# Designing a nanobody against an Archangium AgmX/PglI domain protein

The target is an AgmX/PglI C-terminal domain-containing protein from Archangium, and the sequence used may cover just one domain. The binder is a 118-residue nanobody (VHH). All structures and outcomes here are computational predictions, and none comes from an assay.

Target sequence: VPPAAEPPSSIEEGEEPMPELPPGTWDPEEVRVALRAVQPLVRECLVDAALRHPGAQTVRLRFTLEARGERGGFQRPEVVESTLQDPFVLACLLDAFADTQFSAPPGKAPLTLTHPFHFRPRKDGGP

Starting nanobody: EVQLVESGGGLVQAGGSLRLSCAASGSDFESFFSRWYRQAPGKQRELVASISHRGSTAYVDSVKGRFTISRDNAENTLYLQMNSLKPEDTAVYYCWDRDRNRPGTDYWGQGTQVTVSS

The two are predicted to dock like this:
């Protein structure tokens, strides 16, 4: 049996436009690759958070993209704003970033970004 | 197949200590993060403590400063050191783990009873 398509998530995630990038830095598609790479672990954190927190939530993280050779990572992730006061979710998110690697072009200078994650429990599929 | 087995529960007087262990079996298992939950009779299961594979920890407010979660990755064993126990800590304690190699997959232990007498 081929891997099934991932079942619908128990959360609704908000979309966030690409942040404005400084000139001469990472190209927007390169940043999208990084953000896509962290998304599975972030989603696990957000699904868990939704089990304990009703309503729409936002957690905003600051982090630095760094590349070494053709591999990249997230350095110094930190929570800069959160509608949640839930240490489990915040620690989960920071570790998701710290644990994620992605394909990155060589020779890029580090780039610091702030990115929000918006989510809420899915009303018709929640616990 | 991964199995989690808790041990270390028991009866203890208030102010005492217990150390819970949760041994994981399974040759391909790697933890993304590990947790202890507890459930008192007639109450909902609550998250008590978590630790990531990188060692970051978090705790529910009611146990901060009294409980310490830790993990021995070489032995694939999760611990909960519980100090200054209170009757309110009486519950069945469950370990839980998220499989890093199989996203969305988690495992539960069978539980170990902790009873704190006044």
């Amino acid at each position: 049996v081929p891997p099934a398509a991932e079942p619908p998530s128990s959360i609704e995630e908000g979309e966030e436009p690409m942040p404005e990038l400084p000139p001469g830095t990472w190209d927007p598609e390169e940043v999208r690759v990084a953000l896509r790479a962290v998304q599975p672990l972030v989603r696990e954190c957000l699904v868990d958070a939704a089990l304990r927190h009703p309503g729409a939530q936002t957690v905003r993280l600051r982090f630095t993209l760094e590349a070494r050779g053709e591999r990249g990572g997230f350095q110094r992730p930190e929570v800069v704003e959160s509608t949640l006061q839930d240490p489990f979710v915040l620690a989960c998110l920071l570790d998701a970033f710290a644990d994620t690697q992605f394909s990155a072009p060589p020779g890029k200078a580090p780039l610091t970004l702030t990115h929000p994650f918006h989510f809420r429990p899915r009303k018709d599929g929640g616990p | 197949e991964v199995q989690l087995v808790e041990s270390g529960g028991g009866l203890v007087q208030a102010g005492g200590s217990l150390r819970l262990s949760c041994a994981a079996s399974g040759s391909d298992f790697e933890s993304f993060f590990s947790r202890w939950y507890r459930q008192a009779p007639g109450k909902q299961r609550e998250l008590v403590a978590s630790i990531s594979h990188r060692g970051s920890t978090a705790y529910v407010d009611s146990v901060k400063g009294r409980f310490t979660i830790s993990r021995d990755n070489a032995e694939n064993t999760l611990y909960l050191q519980m100090n200054s126990l209170k009757p309110e800590d009486t519950a069945v304690y469950y370990c839980w783990d998220r499989d890093r190699n199989r996203p969305g997959t988690d495992y539960w232990g069978q539980g170990t009873q902790v009873t704190v007498s006044s």

Numbering is sequential along each chain and follows no antibody scheme. The target's site is mostly helical. It combines a nonpolar patch (Pro87, Phe88, Ala91, Cys92) with acidic residues (Glu44, Asp48, Asp95, Asp99), and also includes Leu41, Arg52 and Ala98. Each variant makes one replacement in the best design so far, initially the starting nanobody.

## 1. Arginine 98 to lysine

The binder's Arg98, in CDR3, forms a salt bridge with the target's Glu44. Compared with the starting design, lysine is predicted to roughly preserve affinity. Lys98 lies against Glu44 and keeps the bridge, so either positive side chain seems adequate. Arg98 stays.

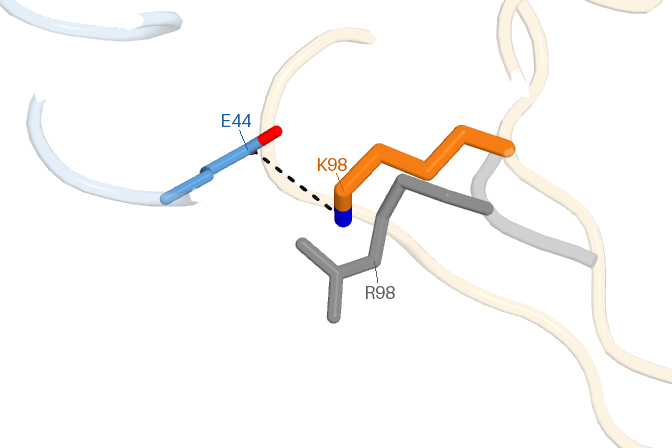
Arginine 98 to lysine beside the target's Glu44, with the old side chain gray, the new one orange and target residues blue. Here and below, any dashes link polar atoms that lie close in one sampled model; the discussion ignores those that don't recur across predictions.

## 2. Serine 52 to lysine

The binder's Ser52, in CDR2, hydrogen bonds to the target's Asp95. With lysine, predicted binding gets far worse, and the complex cannot be modelled reliably. Although Asp95 offers an opposite charge, a charged tip may sit poorly beside the target's nonpolar Ala91 and Cys92. The variant is dropped.

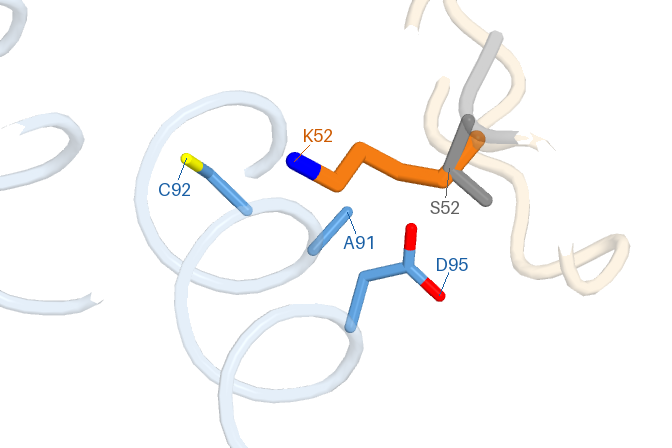
Serine 52 to lysine, with the target's Ala91, Cys92 and Asp95.

## 3. Glycine 104 to lysine

The binder's Gly104, in CDR3, has no consistent contact with the target. With lysine here, the binder is expected to bind more strongly. Lys104 has no consistent contact either, so contacts do not explain the gain. A stiffer loop or general attraction to the acidic target might contribute. Lys104 is carried forward.

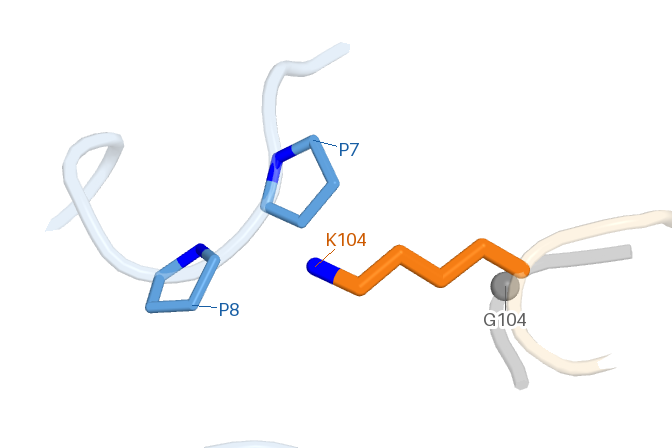
Glycine 104 to lysine near the target's Pro7 and Pro8, with the old binder superposed on the new pose.

## 4. Arginine 54 to lysine

The binder's Arg54, in CDR2, rests against the target's Asp95 and Ala98 and forms a salt bridge with Asp99. With the best design so far as the baseline, lysine lowers predicted affinity. Lys54 only grazes Asp95 and Asp99, and the bridge is gone. In this loop arrangement, the shorter side chain probably reaches the surface less well. Arg54 stays.

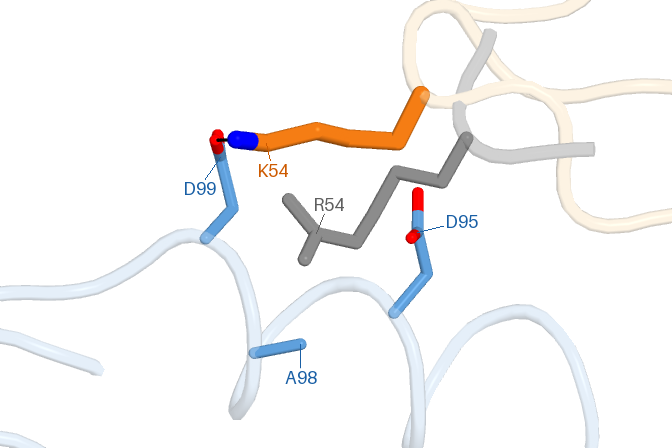
Arginine 54 to lysine, with the target's Asp95, Ala98 and Asp99.

## 5. Alanine 58 to lysine

The binder's Ala58, in CDR2, sits against the target's Pro87 and Phe88. The lysine variant's predicted interaction loses a great deal of strength, and no trustworthy binding arrangement emerges. A long, charged side chain likely fits badly in this close, nonpolar contact. Ala58 stays.

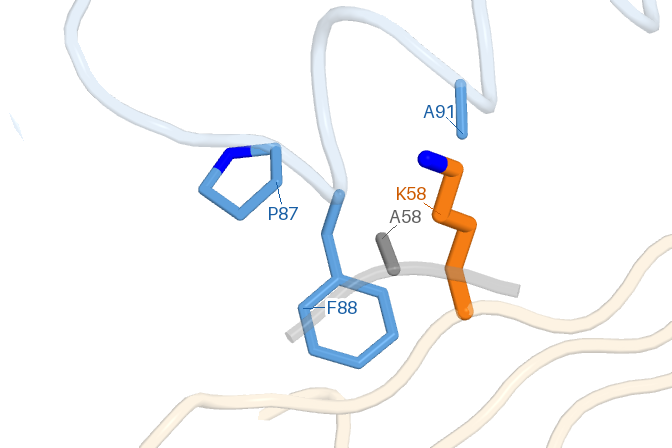
Alanine 58 to lysine, with the target's Pro87, Phe88 and Ala91.

## 6. Alanine 58 to valine

Valine puts a branched, nonpolar group where the binder's Ala58 meets the target's Pro87 and Phe88. Compared with the best design so far, it is predicted to reduce affinity. Val58 still touches both residues, but together with the lysine result this suggests little room beyond a methyl group. Ala58 stays.

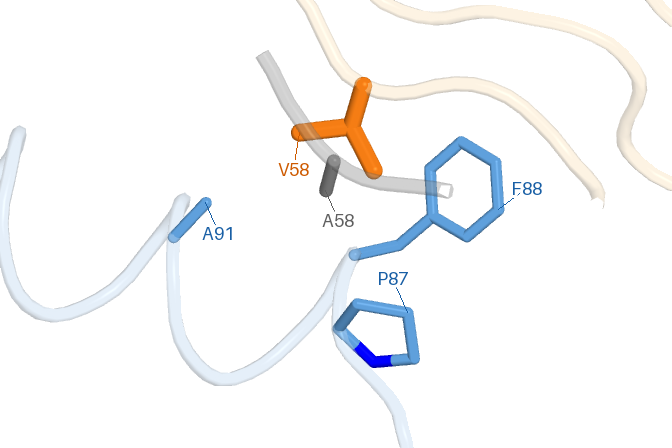
Alanine 58 to valine, with the target's Pro87, Phe88 and Ala91.

## 7. Threonine 57 to serine

The binder's Thr57, in CDR2, just brushes the target's Ala91. When it becomes serine, modelled binding gets far worse. Ser57 loses that touch, while the binder's Ser52 and His53 gain packing against Asp95 and Asp99, respectively. These changes hardly explain so large a drop, though threonine's branching may help shape the loop. Thr57 stays.

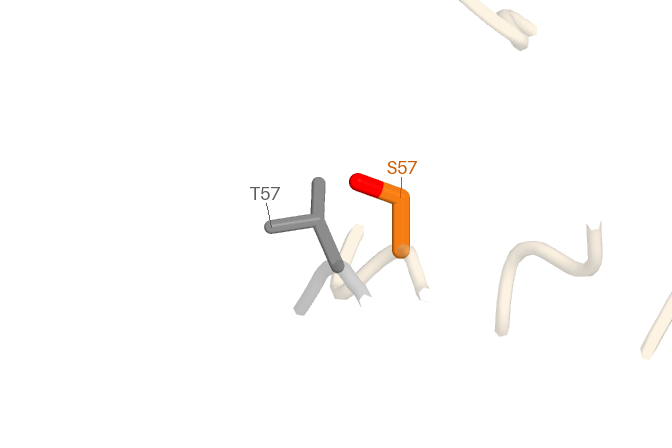
Threonine 57 to serine, with no target residue close enough to be drawn.

## 8. Serine 56 to valine

The binder's Ser56, in CDR2, hydrogen bonds to the target's Asp95. With valine in its place, the binder is expected to bind less strongly. Val56 makes only glancing contact with Ala91 and Asp95. The likely cost is the loss of a hydroxyl that partners the carboxylate. Ser56 stays.

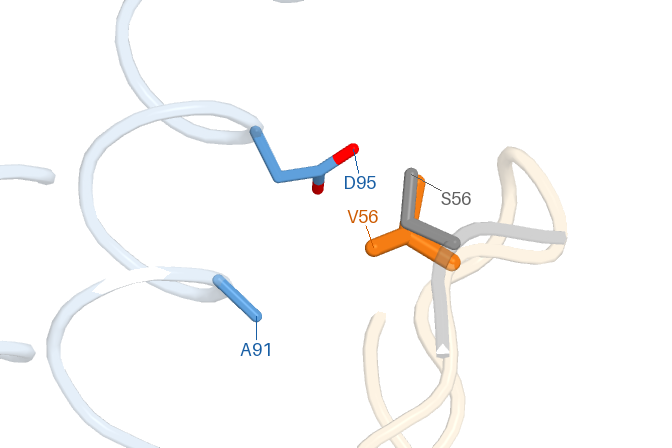
Serine 56 to valine, with the target's Ala91 and Asp95.

## 9. Serine 50 to alanine

The binder's Ser50, in CDR2, lies against the target's Phe88. Relative to the best design so far, alanine sharply lowers predicted affinity and leaves the binder's placement uncertain. Only a hydroxyl is removed, so that group may matter to the local fit or to CDR2's own structure. Ser50 stays.

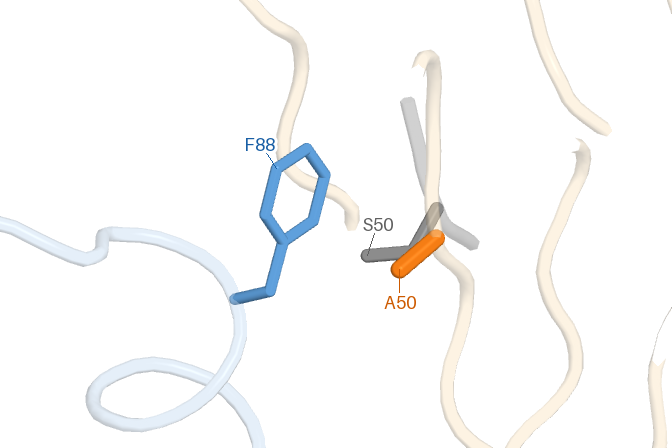
Serine 50 to alanine, with the target's Phe88.

## 10. Histidine 53 to arginine

The binder's His53, in CDR2, hydrogen bonds to the target's Asp99. The arginine variant's computed interaction is far weaker. Arg53 forms a salt bridge with Asp99, but the binder shifts, bringing its Phe32 against the target's Ala96 and its Ser52 against Asp95. Accommodating the longer side chain may cost more than the bridge returns. His53 stays.

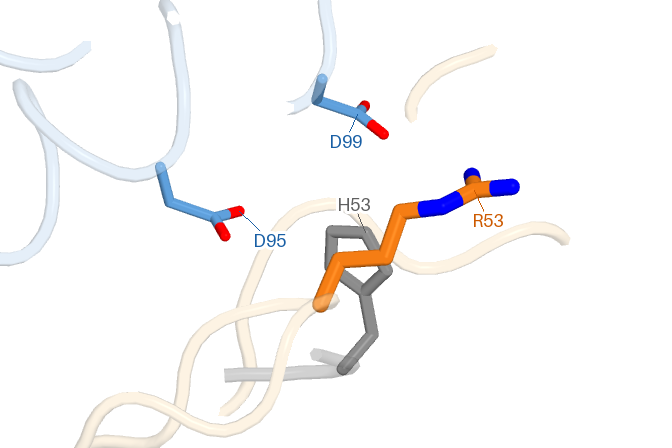
Histidine 53 to arginine, with the target's Asp95 and Asp99.

## 11. Tyrosine 59 to tryptophan

The binder's Tyr59, in CDR2, lightly touches the target's Pro87 and Phe88. Compared with the best design so far, tryptophan is predicted to reduce affinity greatly. Trp59 makes the same faint contacts, which leaves the loss unexplained. Tyr59 stays.

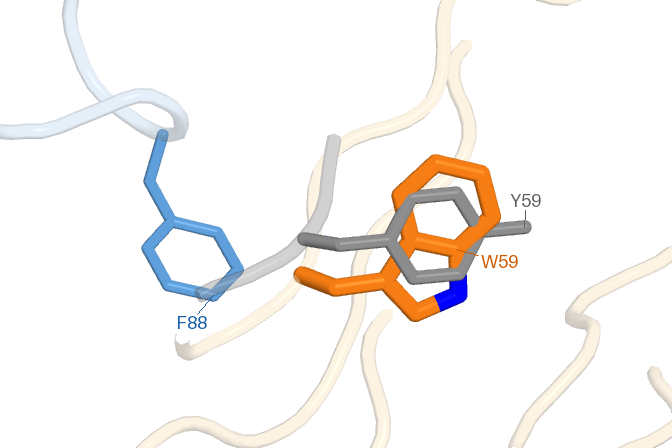
Tyrosine 59 to tryptophan, with the target's Phe88.

## 12. Serine 52 to tyrosine

Tyrosine puts an aromatic ring where the binder's Ser52 hydrogen bonds to the target's Asp95. With this replacement, predicted binding gets better. Tyr52 lies across Ala91, Cys92 and Asp95 and hydrogen bonds to the backbone of Phe88. The binder's His53 and Arg54 also gain backbone hydrogen bonds to Asp95, and His53 settles against Asp99. Unlike lysine, tyrosine offers a flat, uncharged surface with a polar tip, which probably suits this partly nonpolar helix. Tyr52 is carried forward.

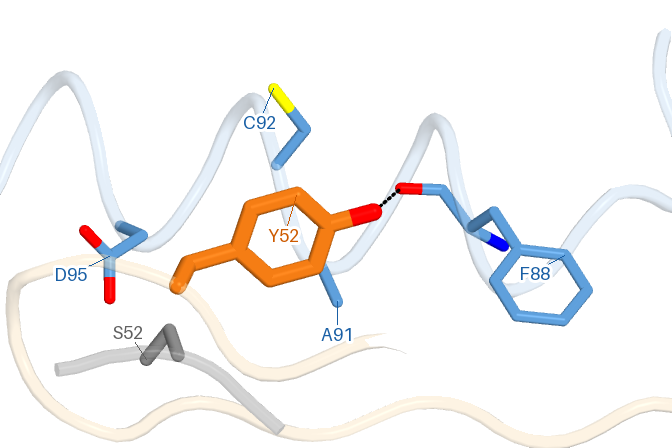
Serine 52 to tyrosine, with the target's Phe88, Ala91, Cys92 and Asp95.

## 13. Arginine 35 to glycine

The binder's Arg35, in CDR1, forms a salt bridge with the target's Asp48 but also sits near the like-charged Arg52. With glycine here, the binder is expected to bind less strongly. Gly35 makes no lasting contact, although the binder's Phe33 gains one with Cys92. The bridge apparently outweighs any repulsion, though glycine may also loosen the fold. Arg35 stays.

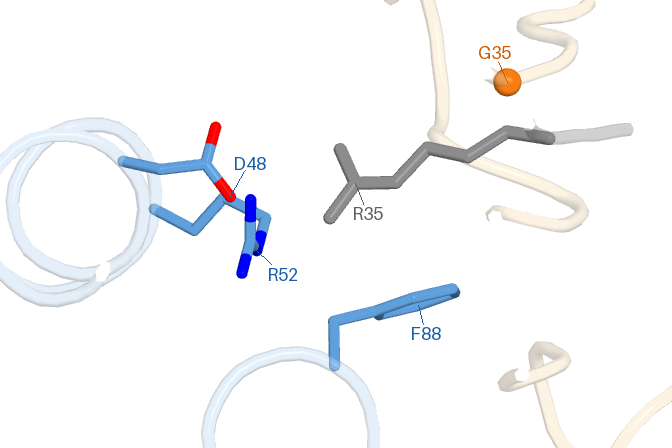
Arginine 35 to glycine, with the target's Asp48, Arg52 and Phe88.

## 14. Phenylalanine 32 to leucine

The binder's Phe32, in CDR1, touches the target's Leu41 in the starting model but has no consistent contact in the best design so far. Leucine keeps predicted affinity near that design's baseline. Leu32 meets Leu41, and the binder's Phe33 gains contacts with Glu44 and Cys92. This edge of the interface seems to accept either hydrophobic residue. Phe32 stays.

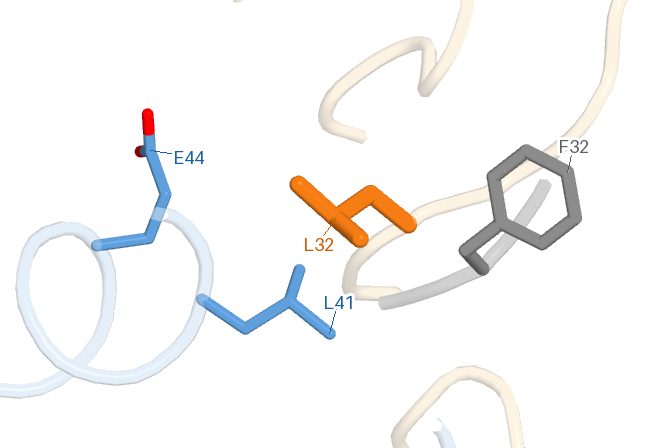
Phenylalanine 32 to leucine, with the target's Leu41 and Glu44.

## 15. Serine 50 to asparagine

Asparagine puts a larger polar group where the binder's Ser50 meets the target's Phe88. The variant's modelled interaction loses much of its strength. Asn50 still touches Phe88, but the binder's Ser56 loses its hydrogen bonds and packing with Asp95. The extra bulk may displace CDR2, and with the alanine result this suggests that both size and the hydroxyl matter. Ser50 stays.

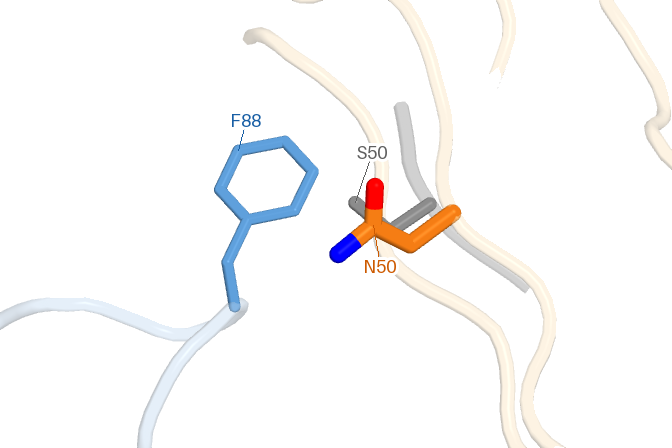
Serine 50 to asparagine, with the target's Phe88.

## 16. Tyrosine 52 to tryptophan

The binder's Tyr52 covers the target's Ala91, Cys92 and Asp95 and hydrogen bonds to Phe88's backbone. Compared with the best design so far, tryptophan is predicted to reduce affinity. Trp52 touches the same residues without that bond, and the binder's His53 loses its backbone bond to Asp95 and its packing against Asp99. Tyrosine's hydroxyl and smaller ring probably seat the loop better. Tyr52 stays.

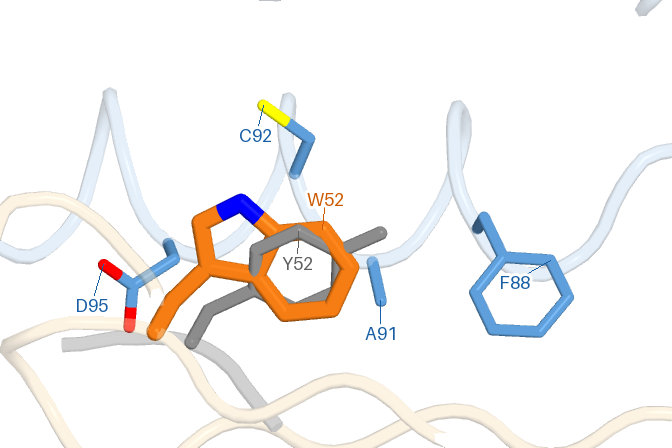
Tyrosine 52 to tryptophan, with the target's Phe88, Ala91, Cys92 and Asp95.

## 17. Serine 50 to methionine

Methionine puts a long, nonpolar side chain where the binder's Ser50 touches the target's Phe88. Here, predicted binding gets far worse, with no dependable model of the complex. Methionine often packs well with aromatic rings, but this space seems to suit only something small with a hydroxyl. Ser50 stays.

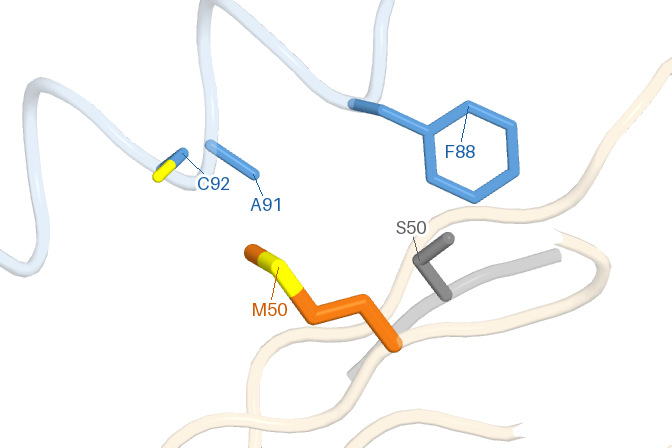
Serine 50 to methionine, with the target's Phe88, Ala91 and Cys92.

## 18. Arginine 54 to lysine

With Tyr52 now present, the binder's Arg54 lies against the target's Asp95 and Asp99, with a backbone hydrogen bond to the former and a salt bridge to the latter. Given lysine here, the binder is expected to bind more strongly. Lys54 loses the bridge but keeps the backbone bond and rests against Asp95, Ala98 and Asp99, while the binder's Ser56 gains contact with Ala91. The same replacement lowered predicted affinity in variant 4, so Tyr52 probably positions the loop in a way that lets lysine fit. Lys54 is carried forward.

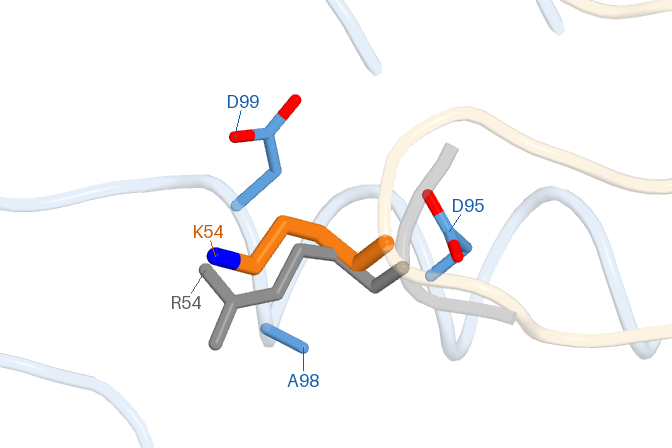
Arginine 54 to lysine, with the target's Asp95, Ala98 and Asp99.

## The best design

Variant 18 is the best overall, combining glycine 104 to lysine, serine 52 to tyrosine and arginine 54 to lysine. Its predicted binding is far better than the starting design's, and its interface is modelled with confidence.

Final nanobody: EVQLVESGGGLVQAGGSLRLSCAASGSDFESFFSRWYRQAPGKQRELVASIYHKGSTAYVDSVKGRFTISRDNAENTLYLQMNSLKPEDTAVYYCWDRDRNRPKTDYWGQGTQVTVSS

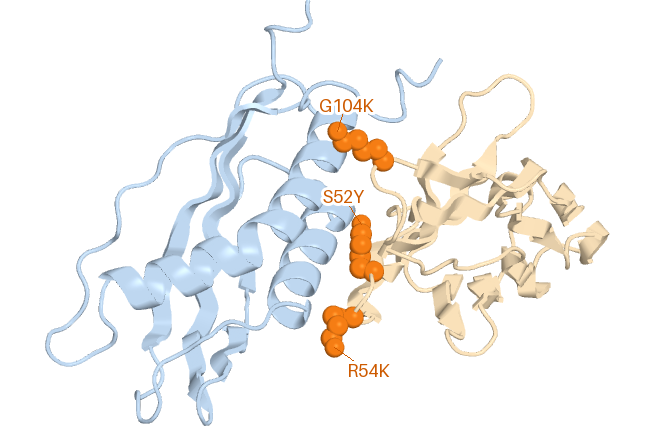
The whole final complex, with the target pale blue, the binder pale orange and side chains that differ from the start as orange spheres.

## What this target wants from a binder

The predictions favor a CDR2 fitted closely around the target's Asp95, which takes hydrogen bonds from the backbone of binder residues 53 to 56 and from Ser56's hydroxyl. They favor tyrosine at binder position 52, to cover Ala91 and Cys92 and reach Phe88's backbone, and histidine at 53, to bond with Asp99. Lysine beats arginine at 54 only with Tyr52 present.

Against the target's Pro87 and Phe88, the predictions favor small side chains, specifically serine at binder position 50 and alanine at 58. The framework's Leu47 also touches Phe88 but is untested.

Farther out, they favor positive residues facing the target's acids: Arg35 for Asp48, and arginine or lysine at 98 for Glu44. The binder's Arg100, also untested, pairs with Asp99 in the final model. Position 32 accepts phenylalanine or leucine, and Lys104 helps without any clear contact.

The predictions argue against added bulk at binder positions 50 and 58, removing the hydroxyl at 50 or 56, lysine or tryptophan at 52, arginine at 53 and glycine at 35. They also favor keeping Thr57 and Tyr59, despite their faint contacts.